# Mutating a nanobody against a small peptidoglycan-associated lipoprotein

The target was a small peptidoglycan-associated lipoprotein from Bacillales.

Target sequence: MKGLPLIIITALLFMTSSCNHKEVKKELKIDDSVKQLIFFTDNKQYEQEISYYDAIIELKRSYPDLIKNMKIITASESSHISNYNVENCPAMLLVYQDKVIVEIKGTVPKEKIIHPLADAMDEKD

Starting nanobody, numbered sequentially like the target: QVQLVETGGGLVQPGGSLRLSCTASGFTDDIVAMTWYRQAPGKQRELVAVIYIFNDQTNYTDSVRGRFTISRDNTKNMVYLQMNSLKPEDTAVYYCNVNNVSSWGQGTQVTVSS

Structure prediction before any mutation:
């Protein structure tokens, strides 16, 4: 006299769900007949980008079309770009004839942004 | 000195709308970008939206994309934030800024509560 089979089998079903994010890779369209500036920015690092804003103000005076035509890519958008991307923001790329001719990475003084871009813009083709 | 004045906040029910306005004065340089930030109690100030003046390109933080619209009036040095489909999570003090200057206005309180 004694039979109390209390078997609670807790089957922990790990449903293997792969939440595949839809990877949409998109080629950034660049007019390769002109020098194209691309600014890579991060919404969460706005204070680290002040020197880039200061550089844009000065560059606009000398190269208004470069700044008017500048493409601005966020960190989240950059992960979906196949042809021009950077590891970290802030950054700038100057692209001409499908080549990166100037690369500026990270938080740097505005002079380290302006001088390389101005030199590249003033170079005769 | 740059002075920033935010207006248009208030108490609104979930799903409601508000339009914030920012008047910027006292600046002497070109404007590159105008921005909206928000700060909820106990949280760090976060970017909400930005508009780049030279080409009117905009960007938004993910949680407001499709619900909020930043815009500006070139003739009045004003920036706006149209806030639609408001959620309790949007409750914060909202601040505008110009070129990420270090000075801030008083902000405008937005409260979304049923």
């Amino acid at each position: 006299m004694k039979g109390l089979p209390l078997i609670i089998i807790t089957a922990l079903l790990f449903m293997t769900s792969s939440c595949n994010h839809k990877e949409v890779k998109k080629e950034l369209k660049i007019d390769d007949s002109v020098k194209q500036l691309i600014f890579f920015t991060d919404n969460k690092q706005y204070e680290q980008e002040i020197s880039y804003y200061d550089a844009i103000i000065e560059l606009k005076r000398s190269y208004p079309d470069l700044i008017k035509n500048m493409k601005i890519i966020t960190a989240s958008e950059s992960s979906h770009i196949s042809n021009y991307n950077v590891e970290n923001c802030p950054a700038m790329l100057l692209v001409y004839q499908d080549k990166v001719i100037v690369e500026i990475k990270g938080t740097v003084p505005k002079e380290k942004i302006i001088h390389p871009l101005a030199d590249a813009m003033d170079e005769k083709d | 000195q740059v002075q920033l004045v935010e207006t248009g906040g208030g108490l609104v029910q979930p799903g409601g709308s508000l339009r914030l306005s920012c008047t910027a004065s006292g600046f002497t340089d070109d404007i590159v970008a105008m921005t909206w930030y928000r700060q909820a109690p106990g949280k760090q100030r976060e970017l909400v939206a930005v508009i780049y003046i030279f080409n009117d390109q905009t960007n938004y933080t993910d949680s407001v994309r499709g619900r909020f619209t930043i815009s500006r009036d070139n003739t009045k040095n004003m920036v706006y934030l149209q806030m639609n489909s408001l959620k309790p999570e949007d409750t914060a003090v909202y601040y505008c800024n110009v070129n990420n200057v270090s000075s801030w206005g008083q902000g405008t309180q937005v409260t979304v509560s049923s």

All structures and binding changes here were predicted computationally, not measured.

## Step 1: N55S

With N55S, the binder was predicted to bind about as before. In CDR2, N55 had hydrogen-bonded to the backbone of target M70, whereas the shorter serine only grazed target M70 and I72. That bond seemed dispensable with a small polar replacement, but N55 was retained.

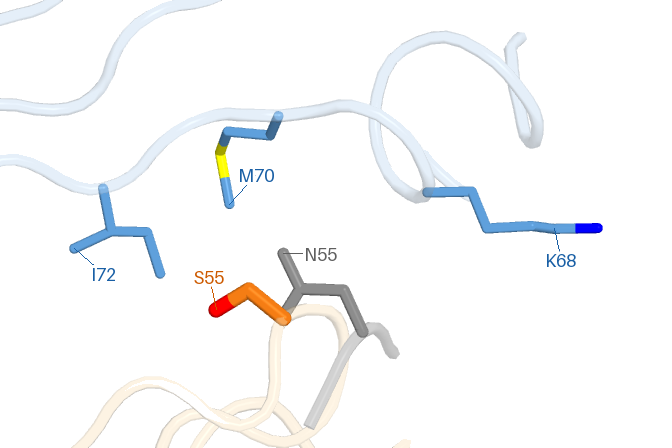
N55S beside target K68, M70 and I72, with the old side chain gray, the new orange and the target blue. Only one of the repeated predictions is pictured each time, with dashes for its possible hydrogen bonds; the text follows the consensus of the predictions, so the two can differ.

## Step 2: F54R

In this model, F54R appeared to leave the binder far worse at binding and was dropped. F54, in CDR2, had rested against target I67, M70 and I72. Arginine could not be placed reliably, but its charge probably suited this hydrophobic patch poorly.

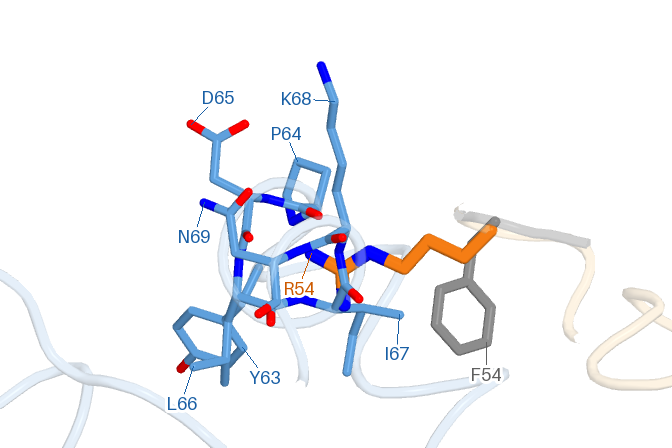
F54R laid onto the earlier design's pose, near target L66, I67 and K68.

## Step 3: Y52W

The Y52W variant was a stronger predicted binder and became the current lead. At this CDR2 position, tryptophan kept tyrosine's contacts with target Y53 and I72 and also reached target F39. Its larger ring system plausibly buried more hydrophobic surface.

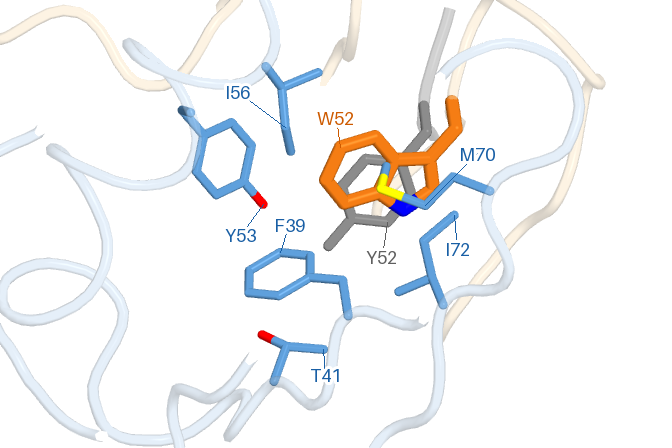
Y52W beside target F39, Y53 and I72.

## Step 4: N55L

Carrying N55L, the binder was expected to bind less readily, so N55 stayed. Leucine lay against target K68 and I72 but lost the hydrogen bond to target M70. Since serine had been tolerated, the cost may have come from putting a nonpolar group beside polar backbone atoms.

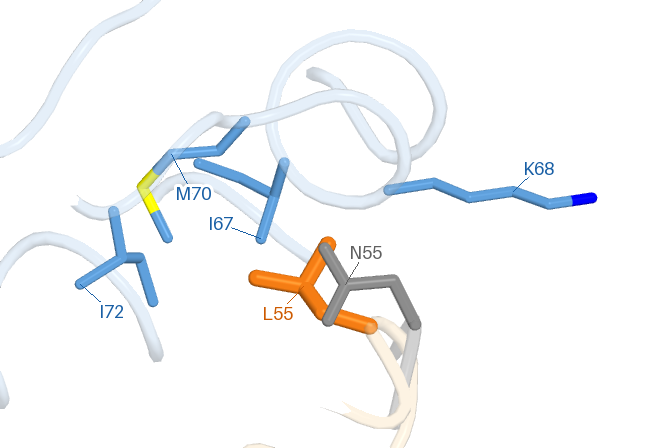
N55L beside target K68, M70 and I72.

## Step 5: V32P/F54R

V32P/F54R left modelled binding far worse and was discarded. In the current lead, CDR1 residue V32 touched target I56 and I57, while F54 touched target I67, K68, M70 and I72. Neither replacement had a dependable placement. F54R had been very damaging alone, so proline's effect remained unknown.

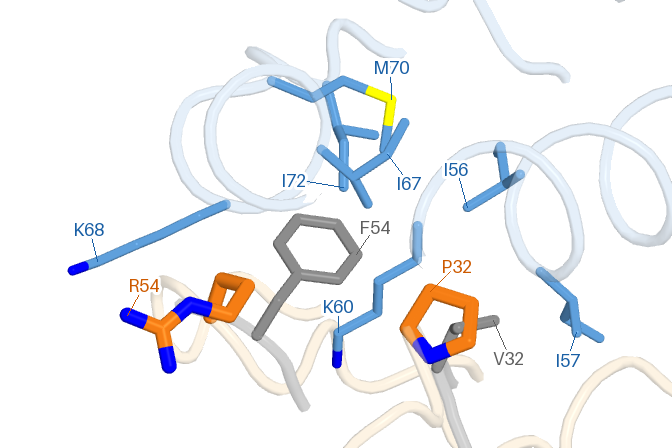
V32P/F54R near target I56, I57, I67 and M70.

## Step 6: F54L

The F54L variant was a weaker predicted binder than the current lead and was set aside. Leucine kept target I67 and met K60, but gave up K68, M70 and I72. Hydrophobicity alone seemed insufficient, suggesting that the flat aromatic ring mattered.

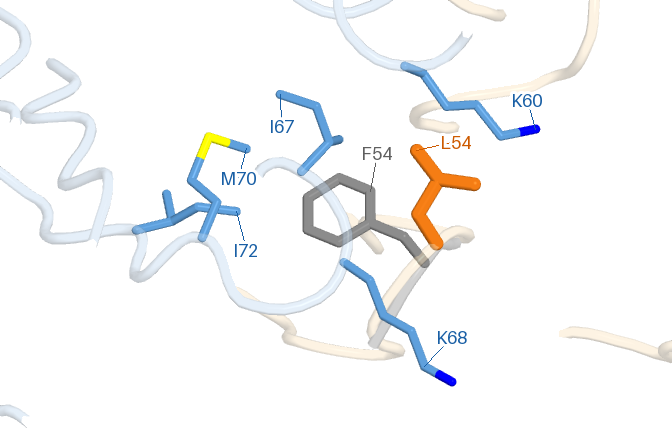
F54L beside target K60, I67, M70 and I72.

## Step 7: N55Q/N100G

With N55Q/N100G, the binder was predicted to bind more readily and became the current lead. The longer Q55 hydrogen-bonded to the backbone of target I67 instead of M70 and lay along M70 and I72. In CDR3, N100 had rested on target Y53, whereas glycine only brushed target Y46, I50 and Y53.

Meanwhile, binder W52 gained target T41, and binder F54 lost target M70 and I72. Neither mutation was tested alone, so neither could take the credit.

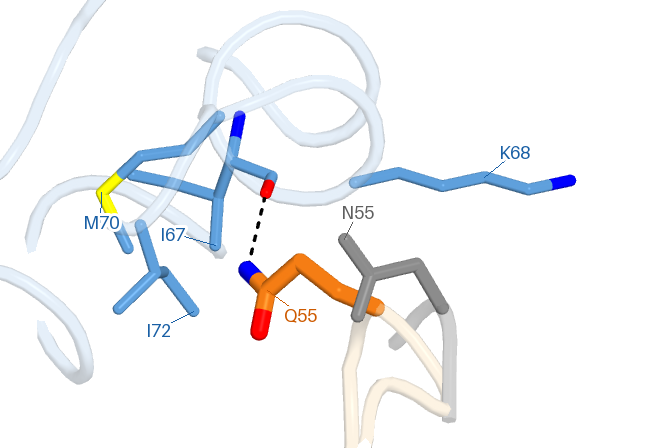
N55Q beside target I67, M70 and I72.

## Step 8: W52V

In the model, W52V made the binder far worse at binding and was rejected. Tryptophan had spanned target F39, T41, Y53 and I72. Valine's placement was uncertain, but it was probably too small to cover that surface.

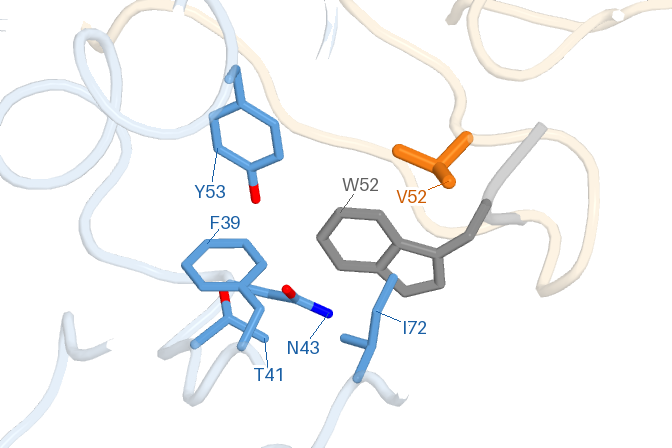
W52V near target F39, T41, Y53 and I72.

## Step 9: W52F

The W52F variant was computed to be a weaker binder, so W52 stayed. Phenylalanine held on to target I72 but lost F39, T41 and Y53. An aromatic ring alone apparently could not replace tryptophan.

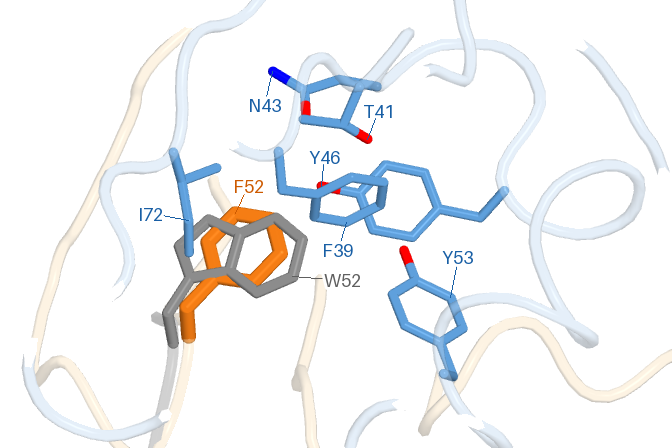
W52F near target F39, Y53 and I72.

## Step 10: G100R

Given G100R, the binder was expected to bind much as before, and glycine was kept. Where glycine had made only glancing contact, arginine hydrogen-bonded to target N43 and Y53 and leaned on Y46 and Y53. The cost of desolvating and immobilizing a long, charged side chain may have cancelled those gains.

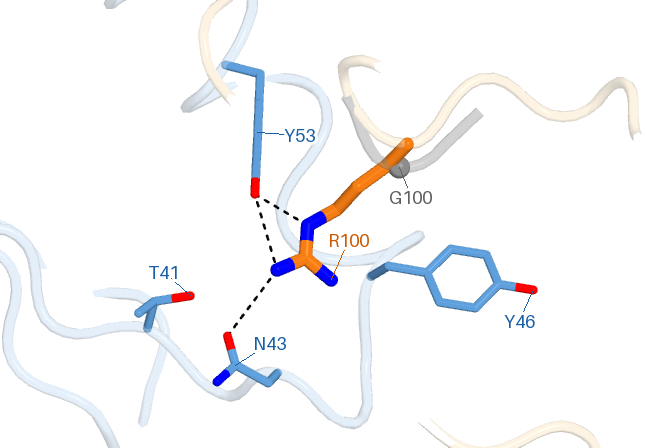
G100R beside target N43, Y46 and Y53.

## Step 11: D29S/W52Y

D29S/W52Y appeared to leave modelled binding no better or worse, and the current lead stood. In CDR1, serine skimmed target I57 just as aspartate had. Tyrosine kept only target I72 of tryptophan's partners, so the contacts did not explain the tie.

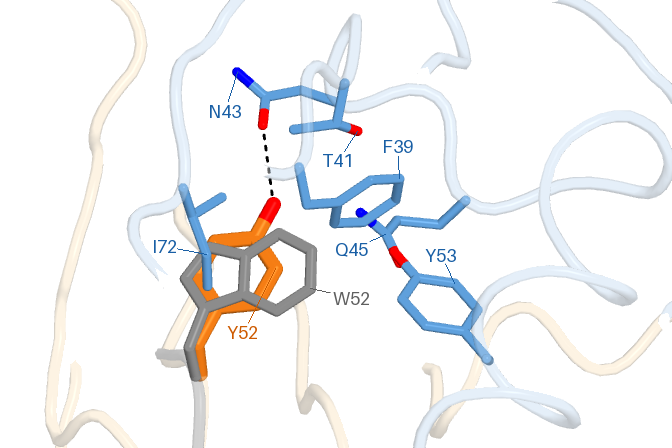
W52Y, from D29S/W52Y, near target F39, Y53 and I72.

## Step 12: W52Y

The W52Y variant was about level with the current lead in predicted binding and was not adopted. Like phenylalanine, tyrosine kept target I72 and lost F39, T41 and Y53, but it also hydrogen-bonded to target N43. Its hydroxyl may have offset the lost packing in this background.

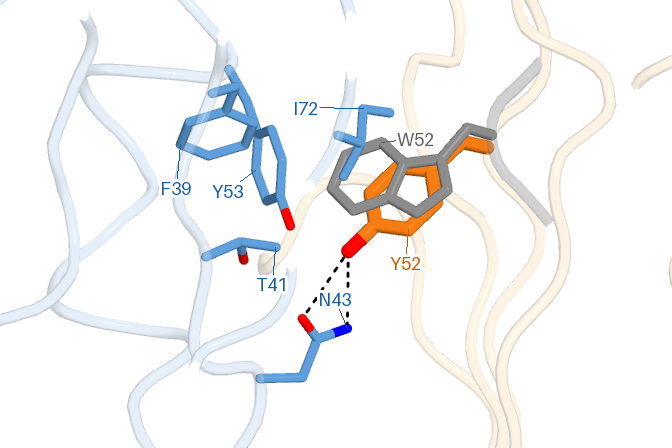
W52Y near target N43, Y53 and I72.

## Step 13: F54Y

With F54Y, the binder was predicted to bind about as before, so F54 remained. Both rings sat against target I56, K60 and I67, and the added hydroxyl seemed to bring neither benefit nor penalty.

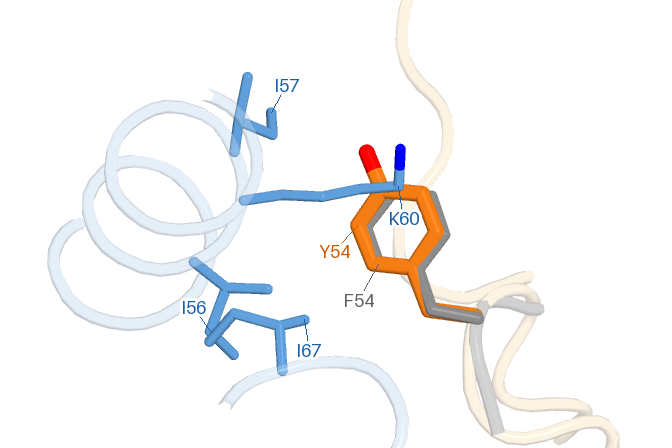
F54Y beside target I56, K60 and I67.

## Step 14: Q55G

In this model, Q55G left the binder worse at binding and was dropped. Glycine lost the bond to target I67's backbone and the packing against M70 and I72. Binder F54 traded target I56 for K68, and binder Q57 gained a hydrogen bond to target M70's backbone, apparently without making up the loss.

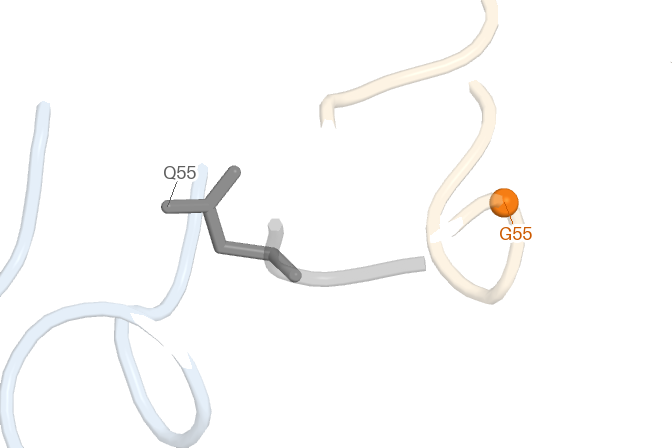
Q55G, with the old binder laid onto the new pose.

## Step 15: A33V

The A33V variant was a stronger predicted binder and became the current lead. In CDR1, alanine had made no lasting contact, whereas valine reached target Y53. Binder D29 also settled against target I57, and binder V50 against target N43. The extra methyl groups plausibly filled a gap at the interface.

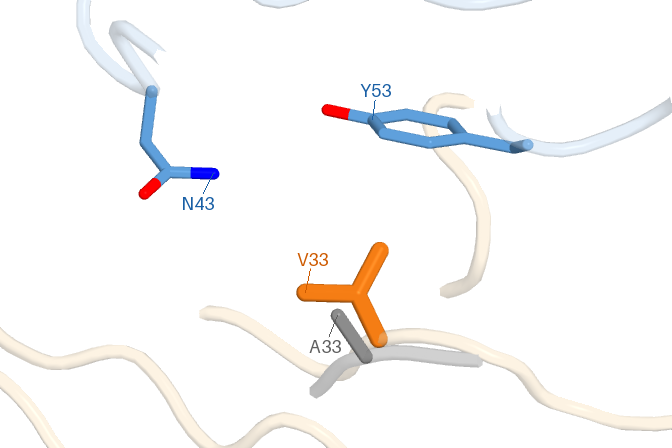
A33V near target N43 and Y53.

## Step 16: Q55F

Carrying Q55F, the binder was expected to bind far less readily, so Q55 stayed. Phenylalanine still touched target M70 and I72 but could not hydrogen-bond to I67. Binder Y37 lost its hydrogen bond to target N43's backbone, binder V50 lost the same residue, and binder F54 lost target I56.

A new salt bridge from binder D30 to target K60 and contact between binder L47 and target Y46 did not compensate. As with leucine, a bulky nonpolar group seemed ill suited here.

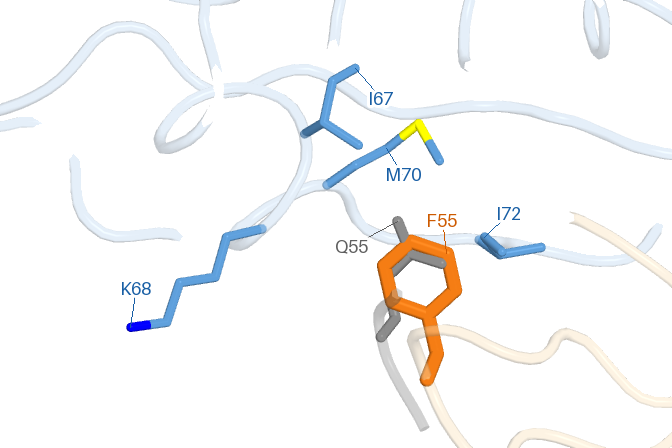
Q55F beside target I67, M70 and I72.

## Step 17: V50Y/F54W

V50Y/F54W, both in CDR2, made modelled binding worse and was discarded. Y50 kept target N43 and added T74, while W54 kept target I56, K60 and I67 and added I57. Binder W52 gained target I56 and M70.

However, binder D29 left target I57 and lay near the like-charged target D54, while binder V32 and L47 lost target I56 and K44, respectively. Added bulk may have shifted the binder, though neither mutation could be singled out.

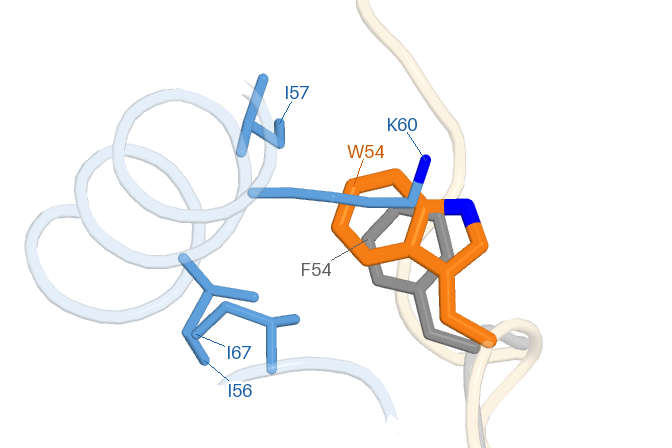
F54W beside target I56, I57, K60 and I67.

## Step 18: W52Y

The W52Y variant was now a weaker predicted binder than the current lead, so W52 stayed. Tyrosine again kept target I72 and traded F39, T41 and Y53 for a hydrogen bond to N43. This time, binder Y37 and V50 also lost target N43, and binder L47 lost target K44. Only A33V separated this background from step 12, suggesting that positions 33 and 52 were coupled.

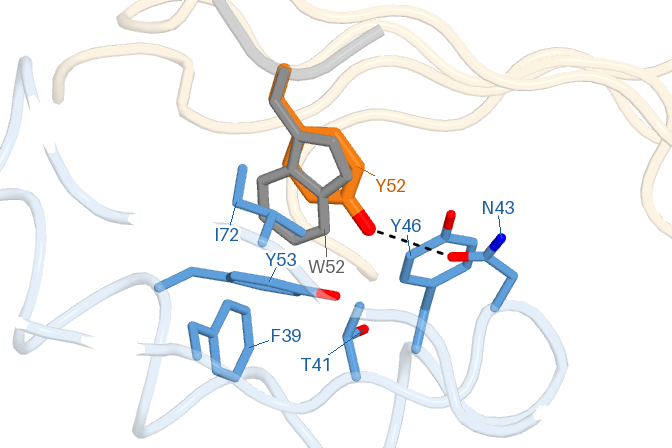
W52Y near target F39, N43, Y53 and I72.

## The final design

The best design carried A33V/Y52W/N55Q/N100G. It was predicted to bind far better than the start, through a confidently modelled interface.

Final sequence: QVQLVETGGGLVQPGGSLRLSCTASGFTDDIVVMTWYRQAPGKQRELVAVIWIFQDQTNYTDSVRGRFTISRDNTKNMVYLQMNSLKPEDTAVYYCNVNGVSSWGQGTQVTVSS

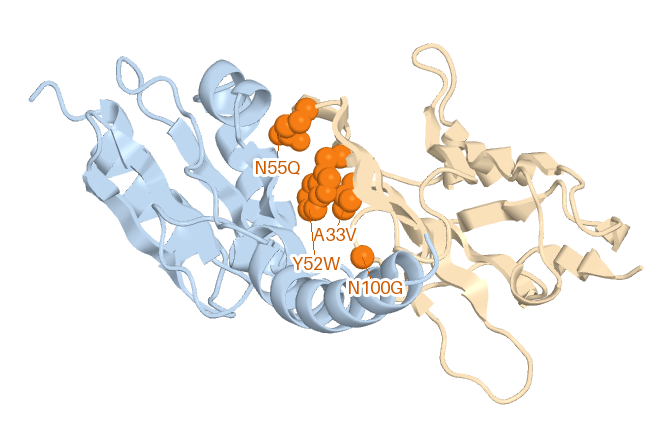
The final complex, with the target pale blue, the binder pale orange and the mutated side chains as orange spheres.

## What this target wanted from a binder

The predictions favored hydrophobic packing centred on CDR2. Tryptophan at 52 covered target F39, T41, Y53 and I72, and tyrosine matched it only in some backgrounds. Position 54 suited phenylalanine or tyrosine against target I56, K60 and I67. Position 55 suited a polar side chain, with glutamine reaching the target backbone.

Around this core, binder V33 met target Y53, binder V32 met target I56 and I57, and framework residues Y37, L47 and W104 together covered target N43, K44 and Y46. Position 100 accepted glycine or arginine.

The predictions disfavored valine or phenylalanine at 52, arginine or leucine at 54, glycine or bulky nonpolar residues at 55, and enlarging 50 and 54 together.